# A minibinder against a bacterial CENP-V/GFA domain-containing protein

A histidine, offering both a flat ring for packing and nitrogen atoms for hydrogen bonding, projected from a strand at the heart of the modelled binding site. It belonged to the target, a bacterial CENP-V/GFA domain-containing protein, against which a 64-residue minibinder was mutated step by step. None of these binders was made or assayed; all structures and outcomes were computed.

Target sequence: MLAATCHCKAVHIEVDAPPAAFNACQCSICRRYGALWAYYRPDEVRIAGETEFYCWGDRTLEFHRCRQCGCVTHWAPTDRTETRMAVNGRLFDPADVATVPVRGSPGPA

Starting binder: AEAVYALSSEEVREVYREFNEILKERGIPRSARNRLFFAYIRFVRKNKLKFNRESILKFLEALA

Predicted complex (target, then binder):
């Protein structure tokens, strides 16, 4: 079990295990957030506290953030049958993820 | 997955603040405090307790 929190502690996230790697996605929105995505099935993730989200384009993804401090917490698909979500790895204590490599992925400009 | 524990963001922050201070006084490191917080939430719900100092102390006694 591994835990992540936003800065103000209003949102807490628990995951079953650390990821094999973080994805530093370079697509337009992800590079602006500076997010490090850890991918999970929804049943591997528990979230306490309320978030709000941003959704645009074809509206397939919700980019969630803490309502108070604005930390980007996770993204989730709008279609609840989807098998993949992501947690922002920047919210983990650095000591807990010190051995997790960061990889980039090319994305749209 | 348990995507939401039935707590508002205000409740999560207030409950965590007291939980964190008590565990910090007991010398529990930050990473463990964060992991134990979800265990504490589950403990309170399973035992039908309230989120307060009394249940934090009961939770710590149950860990011993």
């Amino acid at each position: 079990m591994l835990a992540a929190t936003c800065h103000c502690k209003a949102v807490h996230i628990e995951v079953d295990a650390p990821p094999a790697a973080f994805n530093a996605c370079q697509c337009s929105i992800c590079r602006r957030y500076g997010a490090l995505w850890a991918y999970y099935r929804p049943d591997e993730v528990r979230i306490a506290g309320e978030t709000e989200f941003y959704c645009w384009g074809d509206r397939t993804l919700e980019f969630h953030r803490c309502r108070q401090c604005g930390c980007v917490t996770h993204w989730a698909p709008t279609d609840r049958t989807e098998t993949r979500m992501a947690v922002n790895g920047r919210l983990f204590d650095p000591a807990d993820v010190a051995t997790v490599p960061v990889r980039g992925s090319p994305g749209p400009a | 997955a348990e995507a939401v524990y039935a707590l508002s963001s205000e409740e999560v922050r207030e409950v965590y603040r007291e939980f964190n201070e008590i565990l910090k006084e007991r010398g529990i490191p930050r990473s463990a405090r964060n992991r134990l917080f979800f265990a504490y939430i589950r403990f309170v719900r399973k035992n039908k307790l309230k989120f307060n100092r009394e249940s934090i102390l009961k939770f710590l006694e149950a860990l011993a």

In the starting model, this histidine, His12, lay against binder Val12 and Tyr16 from the first helix and Phe37 and Phe38 from the second. Nearby, binder Arg42 formed a salt bridge with target Glu14, while Tyr5, on the binder's strand, rested on target Arg46. Each variant was built from, and compared with, the best design up to that point, called the current lead.

## The amino terminus and the faces of the helices

The first variant changed glutamate 2 to proline and arginine 13 to glutamine. Glu2 had only grazed target Ile47, whereas Arg13 had packed against target Ala10 and hydrogen-bonded to Gln68. Predicted affinity increased, and the variant became the current lead. Pro2 settled on the target's hydrophobic Val45, Ile47 and Met85, and Gln13 kept the arginine's partners while adding a hydrogen bond to the backbone of target Cys8. Either mutation could have supplied the gain.

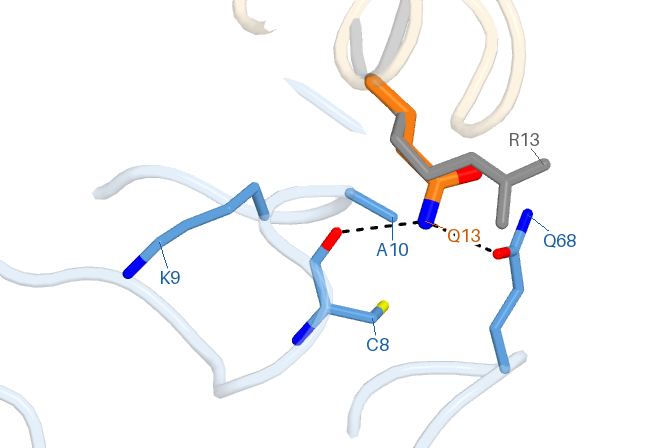
Arginine 13 to glutamine, with the old side chain in gray, the new one in orange, and target Cys8, Lys9, Ala10 and Gln68 in blue. Throughout, dashed lines are the polar contacts of just the one model drawn; the description keeps to bonds found in a majority of the models.

In the second helix, isoleucine 41, which had made only glancing contact with target Ala48, was changed to leucine. This variant was a far poorer predicted binder and was discarded. It could not be placed reliably on the target. So light a contact did not explain the result, although moving the side chain's branch point may have disturbed the binder's own packing.

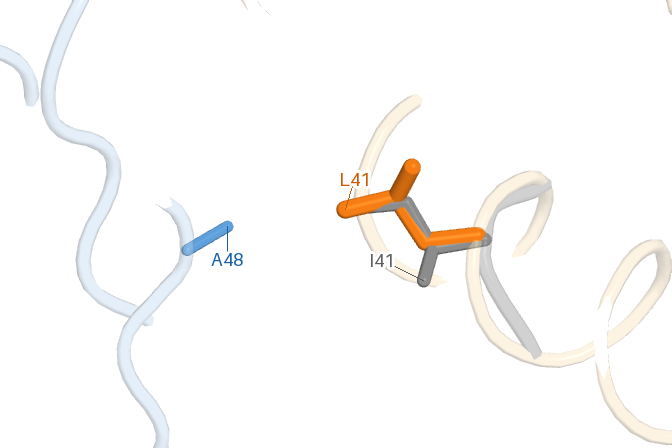
Isoleucine 41 to leucine near target Ala48, with the variant superimposed on the earlier design's pose.

The next variant combined proline 2 to glutamate with tyrosine 5 to phenylalanine. Pro2 had occupied the hydrophobic patch, and Tyr5 had lain against target Arg46 and Ala48 while pairing its backbone with that of Ile47. By the model, the variant was far less likely to bind, so the lead stood. No dependable binding position emerged. A charge returned to a nonpolar surface, the missing tyrosine hydroxyl, or both may have been responsible.

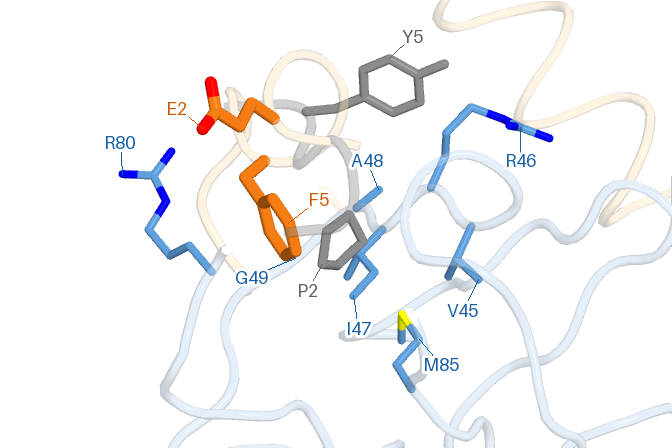
Tyrosine 5 to phenylalanine and proline 2 to glutamate, overlaid on the earlier pose near target Val45, Arg46, Ile47, Ala48 and Met85.

Phenylalanine 37 to serine was then paired with phenylalanine 38 to leucine. Both rings had touched target His12, and Phe38 had also reached Ile13, Glu14, Arg46 and Ala48. Predicted affinity decreased sharply, and the pair was dropped. The complex was too uncertain to yield contacts. Loss of nonpolar surface around the histidine was a plausible cause, but this variant did not separate the two positions.

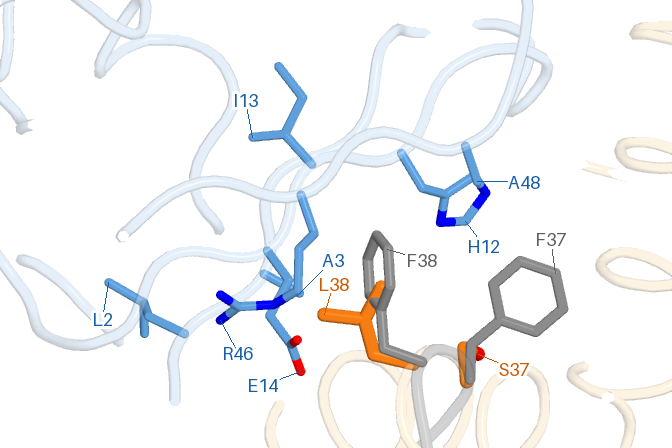
Phenylalanine 38 to leucine and phenylalanine 37 to serine, overlaid on the earlier pose near target His12, Ile13, Glu14, Arg46 and Ala48.

Tyrosine 16, whose ring had leaned on target Lys9 and His12, was changed to aspartate. Predicted affinity stayed about the same, and the lead was retained. Asp16 touched both residues and added a hydrogen bond to His12. Elsewhere, binder Phe38 gained contact with target Ile47, while binder Ser31 lost its hydrogen bond to target Asp96, so gains and losses may have cancelled.

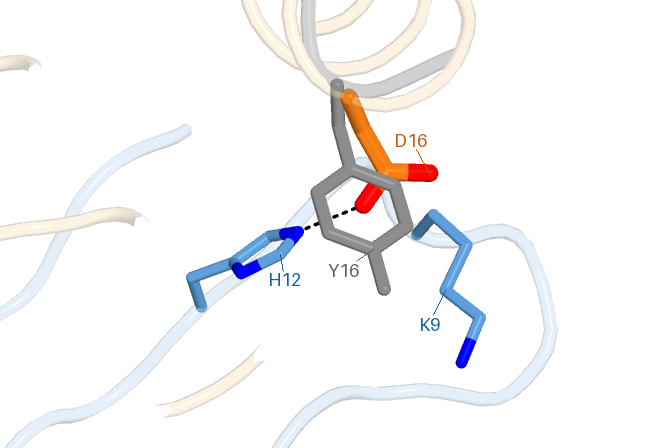
Tyrosine 16 to aspartate beside target Lys9 and His12.

## Contacts around the rim of the site

Serine 9 to leucine was introduced with glutamine 13 to threonine. Ser9 had hydrogen-bonded to both the backbone and side chain of target Glu50, and Gln13 had engaged target Cys8, Ala10 and Gln68. The mutations were predicted to weaken binding greatly and were not kept. The model found no convincing arrangement of the two proteins. A leucine side chain cannot hydrogen-bond and threonine has less reach than glutamine, so either could have broken polar links to the target's loops.

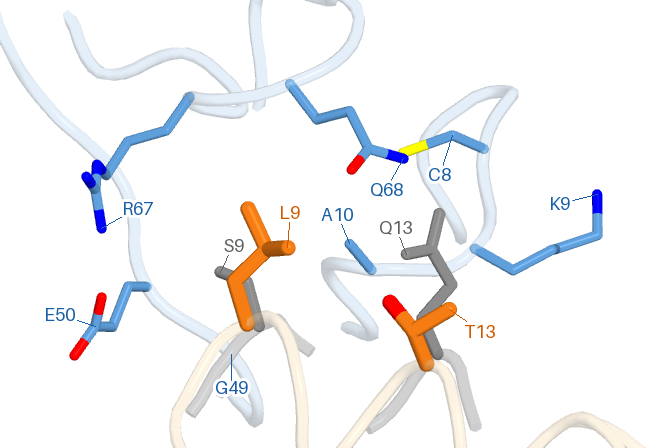
Serine 9 to leucine and glutamine 13 to threonine near target Cys8, Ala10, Glu50 and Gln68.

Another variant changed asparagine 34 to serine and arginine 35 to methionine. Asn34 had brushed target Ala3 and Thr5, and Arg35 had rested on target Met1. The result was a poorer predicted binder, leaving the lead in place. Ser34 still skimmed Ala3, Met35 covered Met1 and Leu2, and binder Arg30 formed a salt bridge with target Asp93. However, binder Val12 left target Gly49 and binder Ser31 left target Asp96, suggesting a shift in seating that the added contacts did not repay.

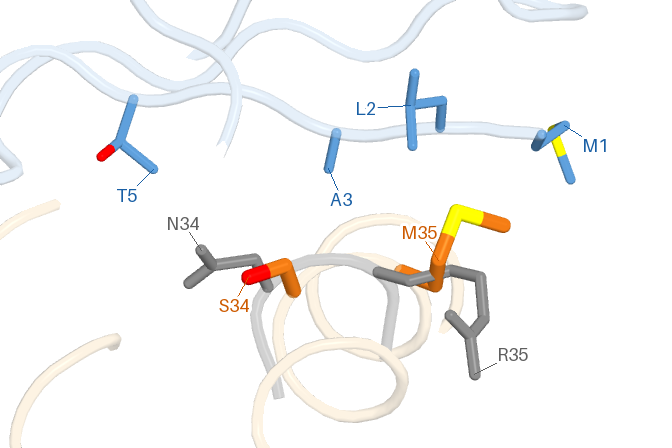
Arginine 35 to methionine and asparagine 34 to serine beside target Met1, Leu2, Ala3 and Thr5.

Proline 2, the binder's contact with target Val45, Ile47 and Met85, was next changed on its own to asparagine. Predicted affinity decreased, and proline stayed. Asn2 held only Met85, and several of the previous variant's distant changes recurred. A polar amide was probably a poor match for this hydrophobic patch, which supported a role for proline in the first variant's gain.

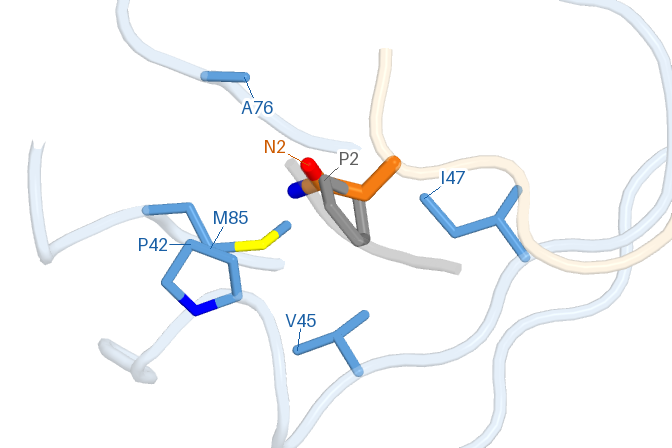
Proline 2 to asparagine among target Pro42, Val45, Ile47, Ala76 and Met85.

## The second helix and its surroundings

Serine 8 to threonine accompanied phenylalanine 37 to leucine. Ser8 had scarcely met target Glu50, while Phe37 had pressed against target His12. This variant was much less likely to bind, by the model, and was set aside. Its position on the target was unresolved. A second large loss on replacing Phe37 suggested that its aromatic ring mattered, although neither variant had changed that residue alone.

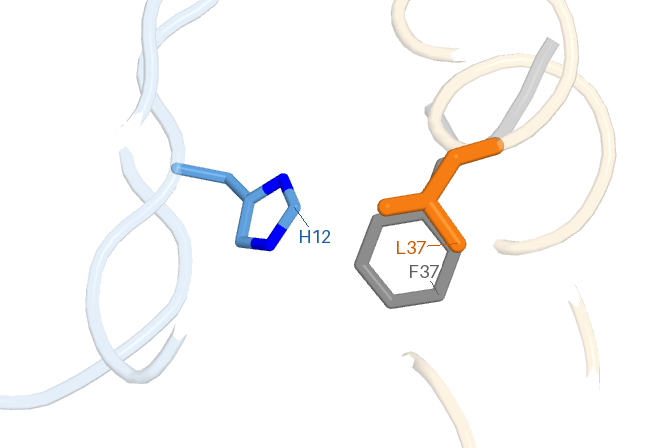
Phenylalanine 37 to leucine beside target His12, superimposed on the earlier pose.

Alanine 39, which had no consistent contact with the target, was changed to proline. The mutation was predicted to strengthen binding and entered the current lead. Pro39 just reached target Glu14, and binder Phe38 gained contact with target Ile47, while binder Ser31 lost its bond to target Asp96 and binder Arg35 eased off target Met1. Proline usually bends or destabilizes a helix, and here it may have reseated this one favorably; the contacts alone did not settle the matter.

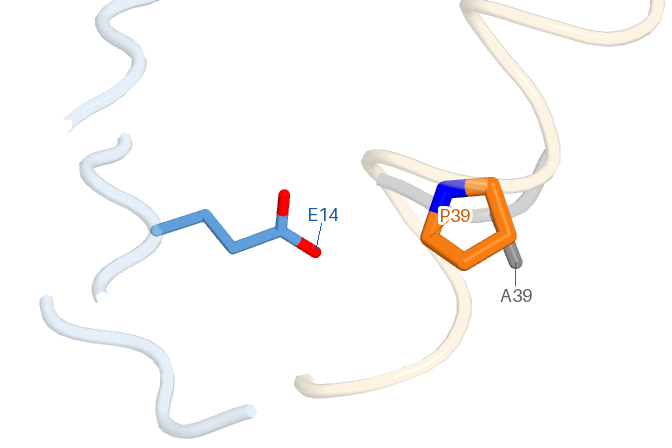
Alanine 39 to proline near target Glu14.

The following variant joined glutamine 13 to serine with arginine 42 to histidine. Gln13 had hydrogen-bonded to target Cys8 and Gln68, and Arg42 had paired with target Glu14 despite lying near the like charge of target Arg46. Predicted affinity decreased steeply, and neither mutation was retained. Ser13 only grazed target Ala10, His42 exchanged the salt bridge for a hydrogen bond, and binder Val12 slipped off target His12. Any relief from charge repulsion was apparently outweighed by these losses.

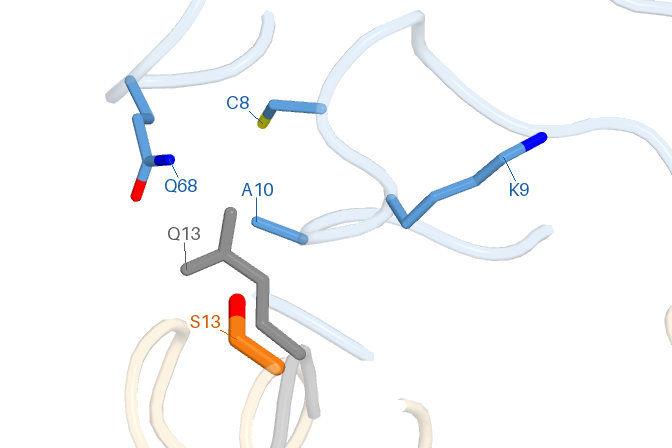
Glutamine 13 to serine beside target Cys8, Lys9, Ala10 and Gln68.

Lysine 48, a loop residue without a regular partner on the target, was changed to glycine. The variant was about as likely to bind, by the model, and was not adopted. Gly48 likewise stayed clear of the target, consistent with a position outside the interface.

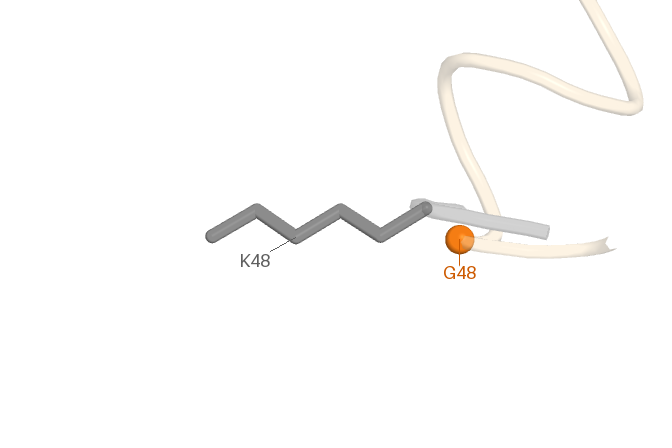
Lysine 48 to glycine, with no target residue near enough to draw.

## Around the target's histidine

Tyrosine 16 to aspartate was examined again, now in a lead carrying Pro39, where the tyrosine still lay against target Lys9 and His12. The variant was a better predicted binder and became the current lead. Asp16 again kept both contacts and hydrogen-bonded to His12, this time without changes elsewhere. Its negative charge may also have suited the neighbouring lysine. The Ser31 bond lost in the earlier attempt was already absent, so the aspartate's benefit may now have come without that cost.

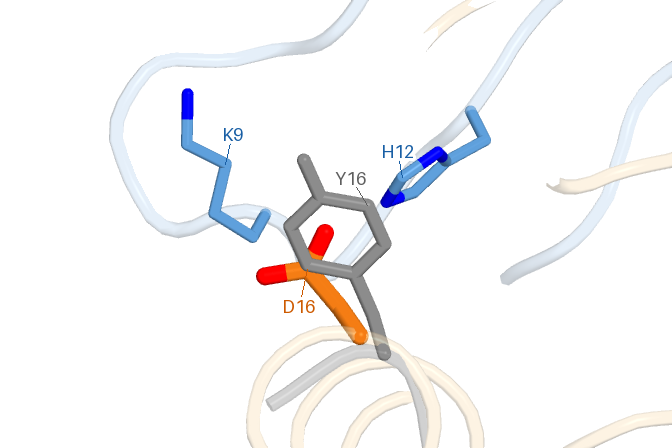
Tyrosine 16 to aspartate, shown with target Lys9 and His12.

Alanine 1 to glycine was then combined with phenylalanine 38 to leucine. Ala1 had lightly touched target Pro42 and Arg80, and Phe38 had spanned target His12 to Glu14 and Arg46 to Ala48. Predicted affinity increased, and both mutations were carried forward. Gly1 kept the same faint contacts, and Leu38 retained the ring's partners except Ile13. Binder Val12 and Asp16 no longer packed against His12, and Val12 also left Ala48, so the contacts did not explain the gain. Leucine was tolerated here, pointing toward Ser37 as the likelier problem in the earlier double mutant.

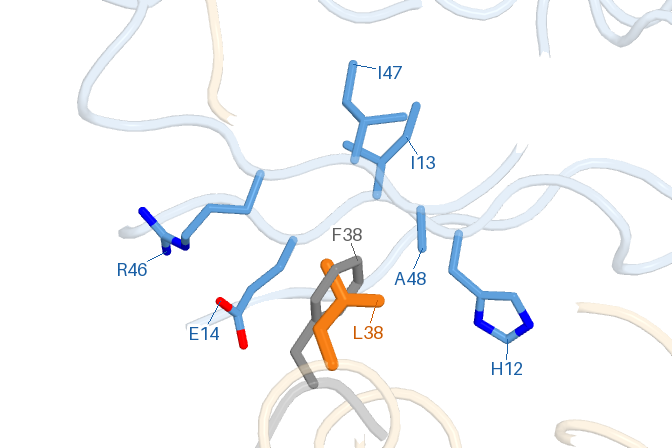
Phenylalanine 38 to leucine among target His12, Ile13, Glu14, Arg46, Ile47 and Ala48.

## The binder's loops and early helical turns

Arginine 30, which made no lasting target contact in the lead, was changed to serine. Predicted affinity was essentially unchanged, and arginine remained. Ser30 was equally detached. Contact with target Ala48 passed from binder Leu38 to binder Val12, apparently an even exchange.

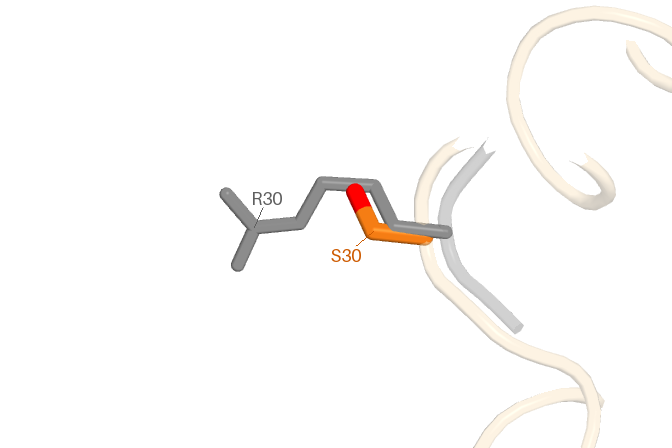
Arginine 30 to serine, with no target residue within drawing distance.

Leucine 7 to phenylalanine came together with valine 12 to arginine. Leu7 had skimmed target Gly49 and Glu50, and Val12 had sat against target Ala10. The variant was a much poorer predicted binder and was rejected. No trustworthy complex was obtained. A long, charged arginine may not have fitted where valine had, although the bulkier Phe7 could also have interfered.

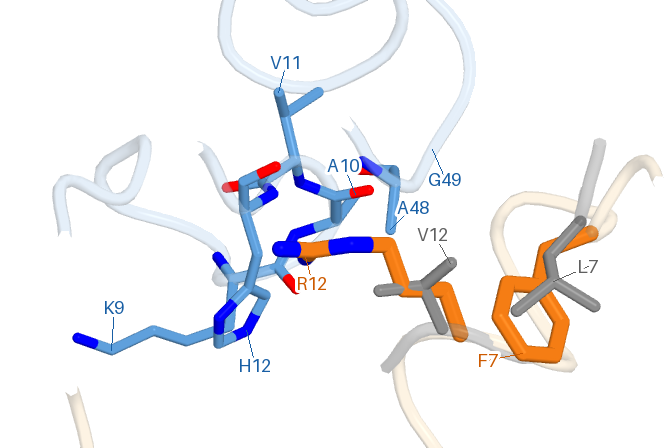
Valine 12 to arginine and leucine 7 to phenylalanine, overlaid on the earlier pose near target Ala10, His12, Ala48 and Gly49.

Arginine 35, by then only loosely touching target Met1, Ala3, Glu14 and Asp96, was changed to aspartate. This was predicted to weaken binding, and the lead was kept. Asp35 brushed target Met1, Leu2, Ala3 and Glu14, and binder Glu10 gained a hydrogen bond to target Gln68. The acidic surroundings probably favored a positive side chain, which also fitted the earlier loss in the variant carrying Met35.

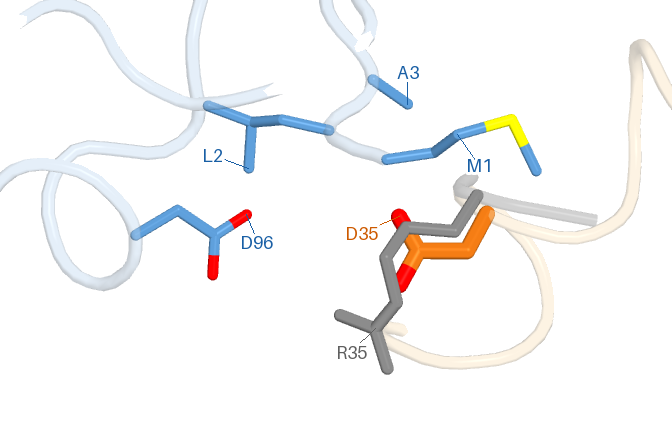
Arginine 35 to aspartate near target Met1, Leu2, Ala3 and Asp96.

Asparagine 52, in a loop and without persistent target contact, was changed to aspartate. The variant was a comparable predicted binder and did not replace the lead. Asp52 found no partner either, so its charge was presumably too remote to matter.

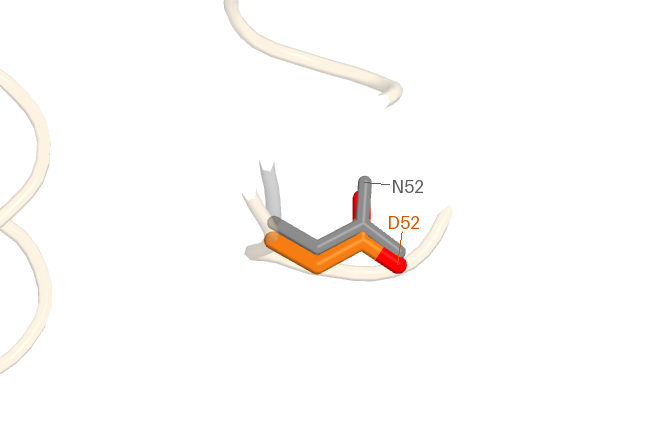
Asparagine 52 to aspartate, with no target residue close enough to appear.

## The interface as a whole

The best design was the lead established by alanine 1 to glycine and phenylalanine 38 to leucine, which had also inherited Pro2, Gln13, Asp16 and Pro39. It was a far better predicted binder than the starting design, and its interface was modelled with confidence.

Final binder: GPAVYALSSEEVQEVDREFNEILKERGIPRSARNRLFLPYIRFVRKNKLKFNRESILKFLEALA

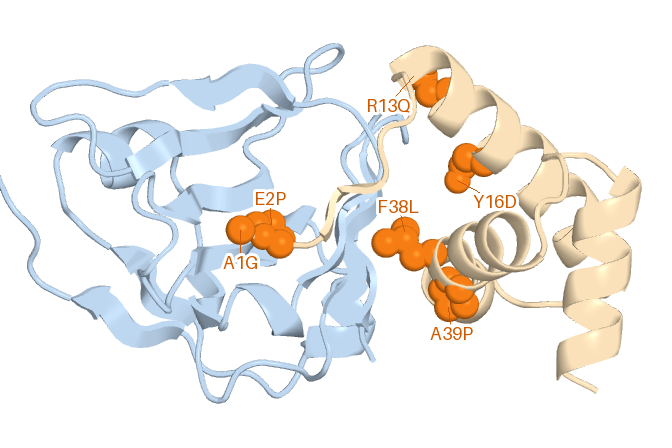
The final complex, with the target in pale blue, the binder in pale orange, and side chains that differ from the start as orange spheres.

The predictions favored a binder that extended the target's sheet and closed around its histidine. Binder Ala3 and Tyr5 paired through their backbones with the target strand bearing Val45 and Ile47, while a nonpolar proline at position 2 covered those side chains and Met85. Target His12 was best served by an aromatic ring at binder position 37, a hydrophobic leucine or phenylalanine at 38 and, once Pro39 was present, a hydrogen-bonding aspartate at 16.

Around this core, the favored design placed binder Ser9 at target Glu50, a compact Val12 on target Ala10, the long amide of Gln13 between target Cys8 and Gln68, and a positive Arg42 at target Glu14. These preferences, like that for Phe37, rested on paired mutations and remained tentative. The predictions argued against a polar residue at binder position 2, an acid at 35, shorter side chains at 13, and even the conservative exchange of isoleucine 41 for leucine, whereas the mutations tried at 30, 48 and 52 made little difference.